# Fitting a nanobody to a flavobacterial LprI protein

How can one binder satisfy a surface that is partly acidic and partly oily? The target, a lysozyme inhibitor LprI family protein from Flavobacterium, presents a mostly helical site where carboxylates lie near aromatic and aliphatic side chains. Covering a carboxylate costs it its water, while covering a nonpolar patch pays off only if the shapes match.

The target sequence is: MKKCSYGYLHKSDSLLNVVYNKVKLKLNSTQKAKLKKEQLAWLKKRDAYFDKVIKSTLNGEEGLIGDDLRMVIADKEADFVFDRVEELIRRL

The starting nanobody is: QVQLVESGGGLVQAGGSLRLSCGASGTDKTPRVMGWYRQASGKQRELVASIFSLGFTEYADSVKGRFTISRDNAKNTVYLQMNSLKPEDTAVYYCKAKQAGGGTTRYYWGQGTQVTVSS

Residues are numbered sequentially along each chain, not by an antibody scheme. Every structure and binding outcome here is computed, not measured. Each mutant is built on, and compared with, the best design so far, called the incumbent.

## 1. R32Y, S53Q and G103Y

Do R32Y, S53Q and G103Y together make the nanobody stickier? No, it is predicted to be far less sticky, and it has no reliable placement on the target.

Binder Arg32, in CDR1, forms salt bridges with target Asp79, Asp83 and Glu86, hydrogen-bonds to the Asp79 backbone and rests against Phe82. Neutral tyrosine cannot replace that charge. Binder Ser53 and Gly103 only graze target Glu86 and Asp83, respectively, but this mutant cannot apportion the blame.

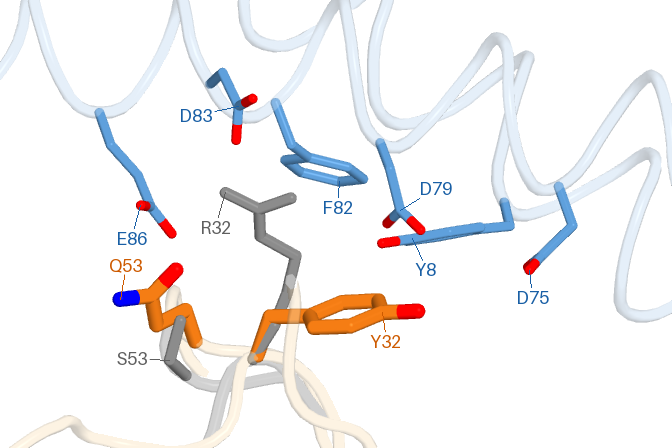
R32Y and S53Q laid onto the incumbent's pose near target Asp79, Phe82, Asp83 and Glu86, with old side chains gray, new ones orange and target residues blue. These views use one predicted model apiece and draw its polar contacts as dashes; only those that persist from model to model count as bonds in the text.

## 2. F52I

Would the F52I mutant bind less well than the incumbent? No, it is predicted to bind better, and it becomes the incumbent.

In CDR2, Phe52 lies against target Tyr8 and Phe82, whereas isoleucine keeps only Tyr8. Binder Leu54 now reaches target Leu15, and binder Thr105 loses its hydrogen bond to target Asp79. Perhaps a smaller side chain lets the loop settle more comfortably.

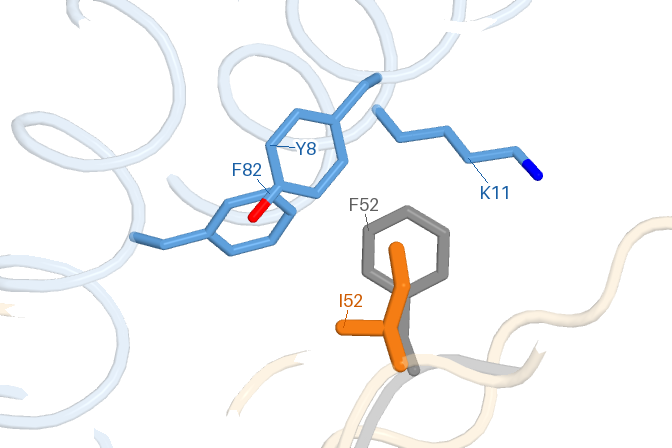
F52I beside target Tyr8, Lys11 and Phe82.

## 3. F56L

Would F56L hurt the binder's grip? No, predicted binding holds about steady, and the incumbent stays.

Phe56, also in CDR2, touches target Lys11 and Leu15. Leucine retains only Lys11, and binder Ile52 slips off target Tyr8. A nonpolar side chain can lie along a lysine's hydrocarbon stem, which may be enough here.

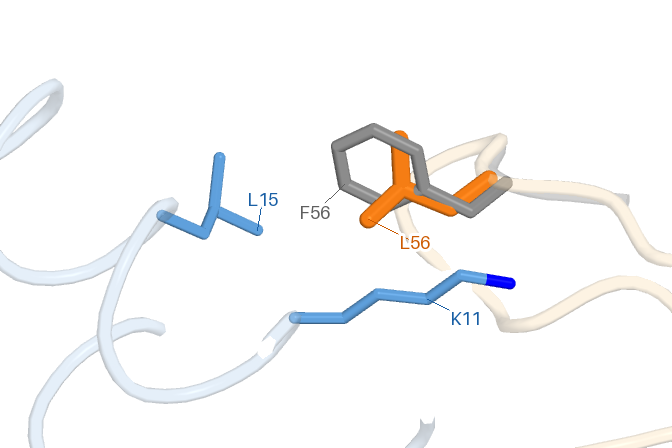
F56L beside target Lys11 and Leu15.

## 4. K98M

Does K98M give a stronger binder, a weaker one or no change? A much weaker one, in the prediction.

Lys98, in CDR3, forms salt bridges with target Asp75 and Asp79. Methionine is similarly long and flexible but uncharged, and the mutant finds no dependable binding position. The likely cause is that those acids lose a positive partner.

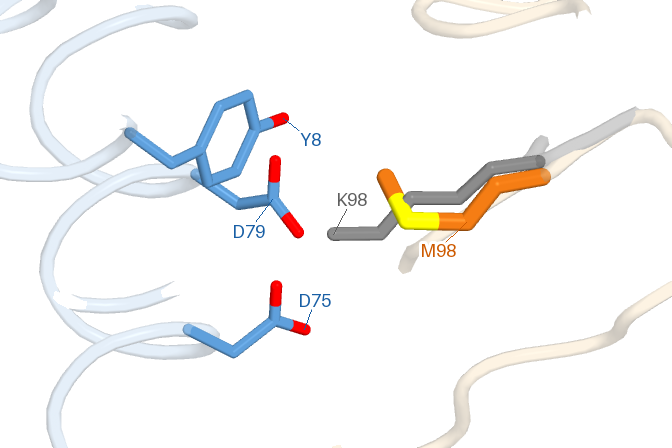
K98M laid onto the incumbent's pose near target Tyr8, Asp75 and Asp79.

## 5. R32I

Suppose we swap in R32I: is that an upgrade for binding? No, it is a large predicted downgrade, with no trustworthy docked arrangement.

Isoleucine could in principle cover target Phe82, but it offers neither charge nor side-chain hydrogen bonds to Asp79, Asp83 and Glu86. Nonpolar bulk appears to be a poor substitute for arginine among these acids.

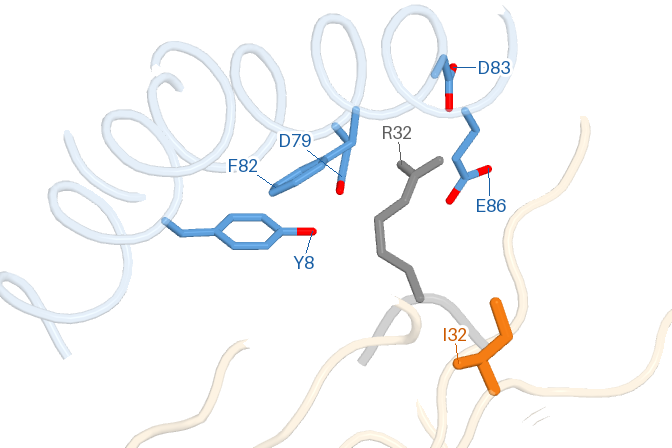
R32I laid onto the incumbent's pose near target Asp79, Phe82, Asp83 and Glu86.

## 6. T105R

Does T105R make this binder stickier? No, it is predicted to be much less sticky, and its position on the target becomes uncertain.

Thr105, in CDR3, now only brushes target Asp79. An arginine near an aspartate looks attractive, so the contacts do not explain the loss. It may crowd a spot that binder Arg32 and Lys98 already serve.

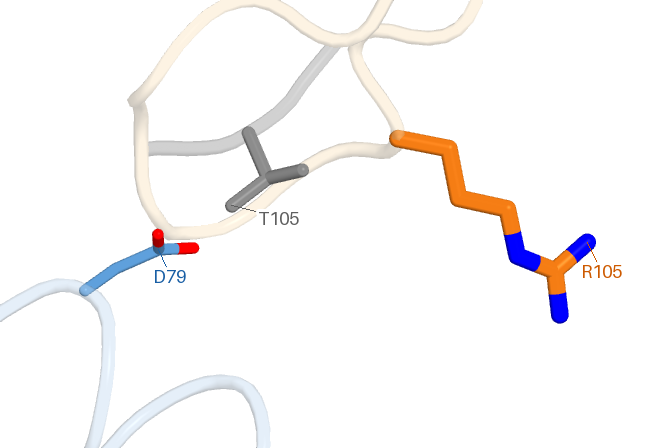
T105R laid onto the incumbent's pose near target Asp79.

## 7. R32N, K98N and G101R

Would a mutant with R32N, K98N and G101R bind less well than the incumbent? Yes, far less well by prediction, without a credible bound arrangement.

Short, neutral asparagines replace the side chains that pair with target Asp75, Asp79, Asp83 and Glu86. The new arginine, at a CDR3 position that just skims target Asp83, does not rescue the combination. The placement of charge probably matters, though the individual effects cannot be separated.

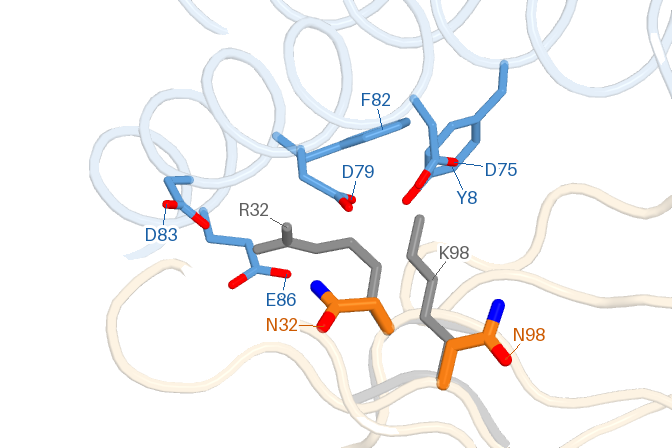
R32N and K98N laid onto the incumbent's pose near target Asp75, Asp79, Asp83 and Glu86.

## 8. F56R

Would F56R hurt the grip? Yes, it sharply weakens predicted binding, and no convincing placement emerges.

Arginine puts a positive charge where phenylalanine meets target Lys11 and Leu15. Since leucine is tolerated here, losing the ring is an unlikely explanation. Repulsion from Lys11 and the cost of burying a charge are more plausible.

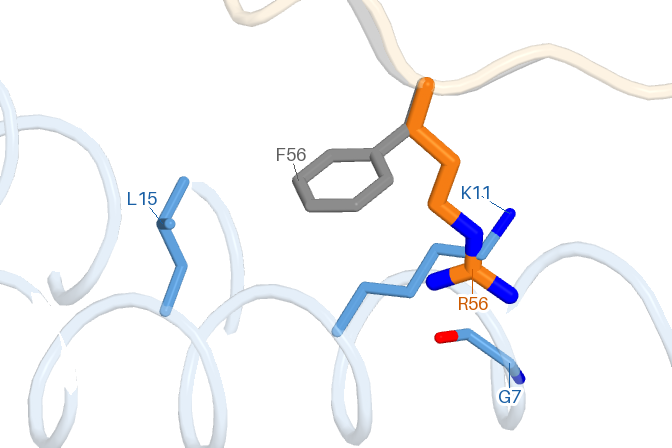
F56R laid onto the incumbent's pose near target Gly7, Lys11 and Leu15.

## 9. R32Y

Where does R32Y alone belong: stronger, weaker or unchanged? It is predicted to be a far weaker binder, with no well-defined docking.

The tyrosine first tried in company is thus damaging by itself. Its ring might suit target Phe82, but its hydroxyl seems unable to stand in for arginine's salt bridges to Asp79, Asp83 and Glu86.

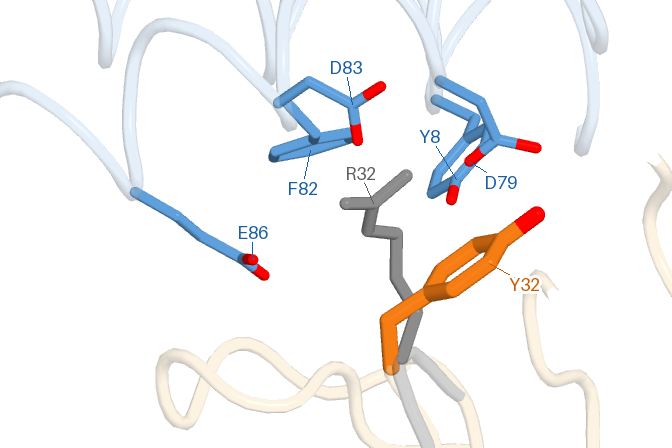
R32Y laid onto the incumbent's pose near target Asp79, Phe82, Asp83 and Glu86.

## 10. F56I

Would swapping in F56I be an upgrade? No, the prediction is more of a wash, and the incumbent keeps its place.

Like leucine, isoleucine holds on to target Lys11 and gives up Leu15. The position seems to care more about nonpolar character than exact shape.

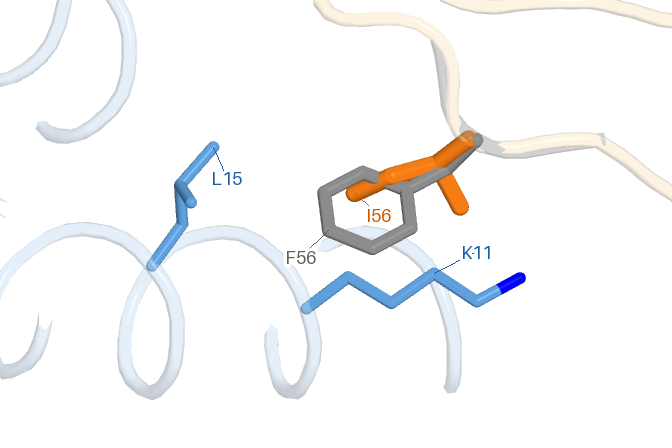
F56I beside target Lys11 and Leu15.

## 11. L54I, F56G and K98R

Do L54I, F56G and K98R make the binder stickier? No, it is predicted to be less sticky, and its placement is unreliable.

Leu54, in CDR2, nestles against target Leu15, Phe82 and Ile89, and isoleucine moves its branch point. Glycine removes the side chain facing target Lys11 and Leu15. Arginine keeps the charge facing target Asp75 and Asp79 but alters its geometry. Any of these could contribute.

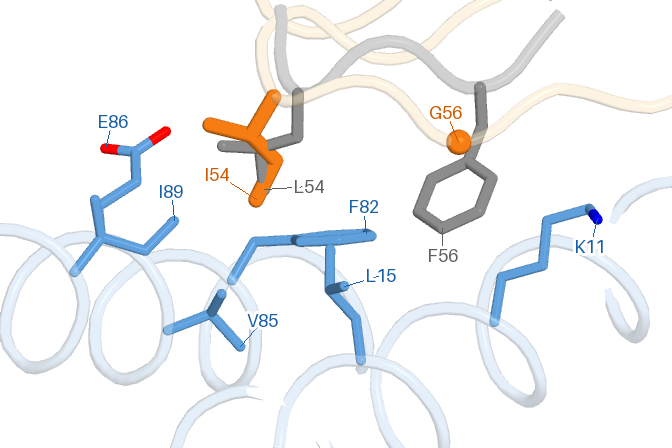
L54I and F56G near target Lys11, Leu15, Phe82 and Ile89.

## 12. I52Y

Would the I52Y mutant bind less well than the incumbent? Yes, it is expected to bind far less well, and it settles into no clear position.

Ile52 sits against target Tyr8. Tyrosine is larger even than the original phenylalanine, so its poor showing fits the idea that space here is limited.

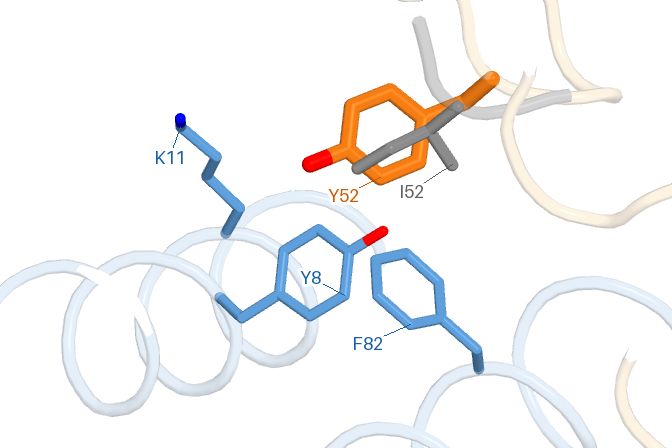
I52Y laid onto the incumbent's pose near target Tyr8, Lys11 and Phe82.

## 13. G101Y

Would G101Y hurt the grip? Yes, it weakens predicted binding.

Glycine and tyrosine alike make only glancing contact with target Asp83, so the contacts leave the loss unexplained. Possibly CDR3 benefits from glycine's backbone freedom.

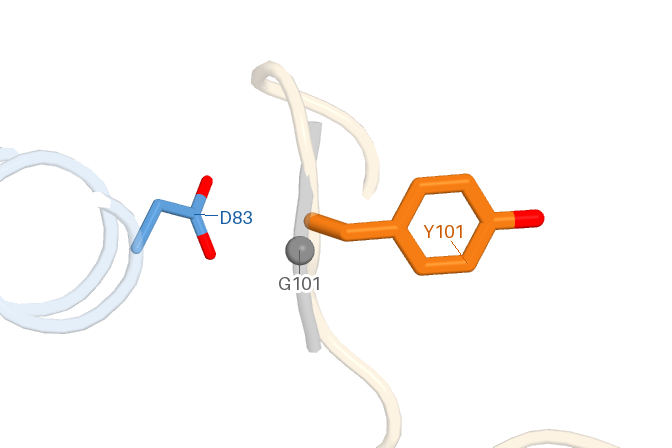
G101Y beside target Asp83.

## 14. K98V

Is the K98V mutant stronger, weaker or no different? It is computed to be a weaker binder, and its pose shifts.

Valine gives up the salt bridges to target Asp75 and Asp79 and touches Tyr8 instead. Binder Ser50 and Thr105 gain hydrogen bonds to target Lys11 and Asp79, respectively, and binder Tyr107 leans on Asp75. Meanwhile binder Ile52 leaves target Tyr8, Leu54 leaves Phe82, and Phe56 leaves Lys11. The new contacts apparently cannot repay these losses.

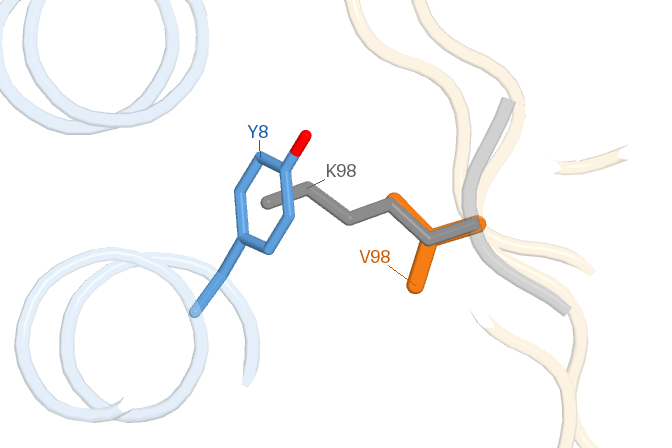
K98V beside target Tyr8, with the incumbent laid onto the new pose.

## 15. I52H

Suppose we swap in I52H: is that an upgrade? Yes, a predicted upgrade, and this mutant becomes the incumbent.

Histidine keeps the contact with target Tyr8, adds a hydrogen bond to it and regains Phe82. Binder Val33 loses touch with target Tyr8, as does binder Leu54 with target Leu15. Smaller than phenylalanine or tyrosine, histidine plausibly supplies a flat ring and a polar partner without crowding.

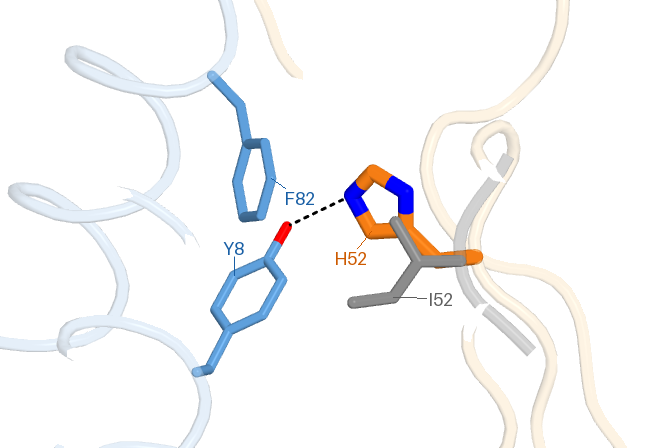
I52H beside target Tyr8 and Phe82.

## 16. D28T, P31L and L54M

Do D28T, P31L and L54M make the binder stickier? Yes, it is predicted to be stickier, and all three mutations are carried forward.

Leu54 touches target Phe82 and Ile89, while flexible methionine also reaches Leu15, Val85 and Glu86. Binder Glu58 loses contact with target Cys4, and binder Tyr107 loses its hydrogen bond to target Asp75. CDR1 positions 28 and 31 make no lasting target contact before or after. Methionine's broader fit is a tempting explanation, but the other mutations could act through loop shape or overall charge.

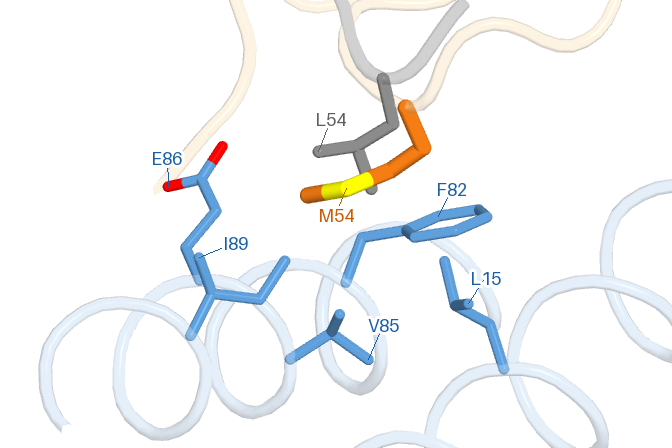
L54M among target Leu15, Phe82, Val85, Glu86 and Ile89.

## 17. F56N, E58D and A100Y

Would a mutant with F56N, E58D and A100Y bind less well than the incumbent? Yes, far less well in the prediction, with no secure placement.

Polar asparagine replaces a ring that now meets target Tyr8, Lys11 and Phe82. Aspartate shortens a side chain that hardly reaches target Cys4, and tyrosine adds bulk where CDR3's Ala100 sits against target Asp79. Lost packing and crowding are both plausible, but neither is isolated.

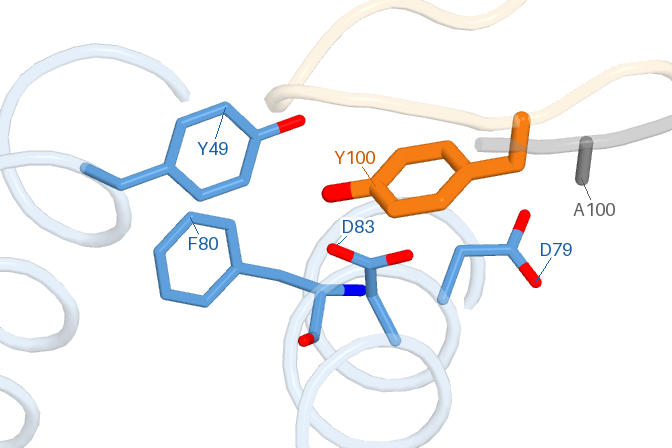
A100Y laid onto the incumbent's pose near target Tyr49, Asp79, Phe80 and Asp83.

## What the target wants

The best design is mutant 16, which differs from the start by D28T, P31L, F52H and L54M. It is predicted to bind far better than the starting nanobody, although its modelled interface is only moderately certain.

Its sequence is: QVQLVESGGGLVQAGGSLRLSCGASGTTKTLRVMGWYRQASGKQRELVASIHSMGFTEYADSVKGRFTISRDNAKNTVYLQMNSLKPEDTAVYYCKAKQAGGGTTRYYWGQGTQVTVSS

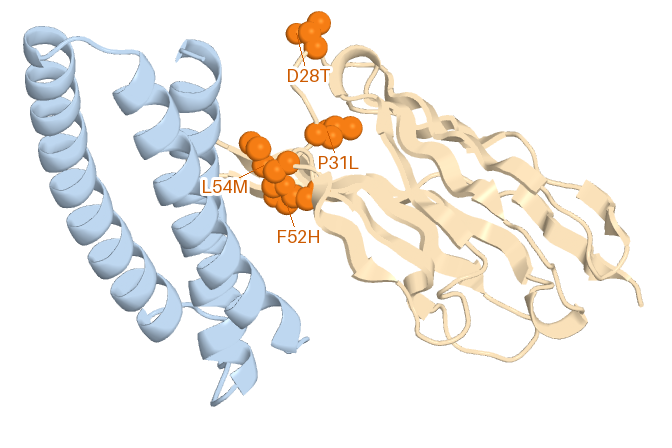
The final complex, with the target pale blue, the binder pale orange and side chains that differ from the start shown as orange spheres.

At the acidic patch, the predictions favor binder Arg32 facing target Asp79, Asp83 and Glu86, and binder Lys98 facing Asp75 and Asp79. Nearby, small CDR3 residues remain: Ala100 rests on target Asp79, and the Gly102 backbone hydrogen-bonds to Asp83.

In CDR2, they favor a compact, hydrogen-bonding histidine at 52 against target Tyr8 and Phe82, and a nonpolar side chain at 56 beside target Lys11, whether phenylalanine, leucine or isoleucine. Methionine at 54 spans the patch around target Leu15, Phe82, Val85 and Ile89, though its benefit is never tested alone.

They disfavor neutral replacements at binder positions 32 and 98, tyrosine at 52 or 101, and arginine at 56 or 105. Positive charge appears useful where it is well placed against the acids, and the neighboring nonpolar surface seems to reward fit more than bulk.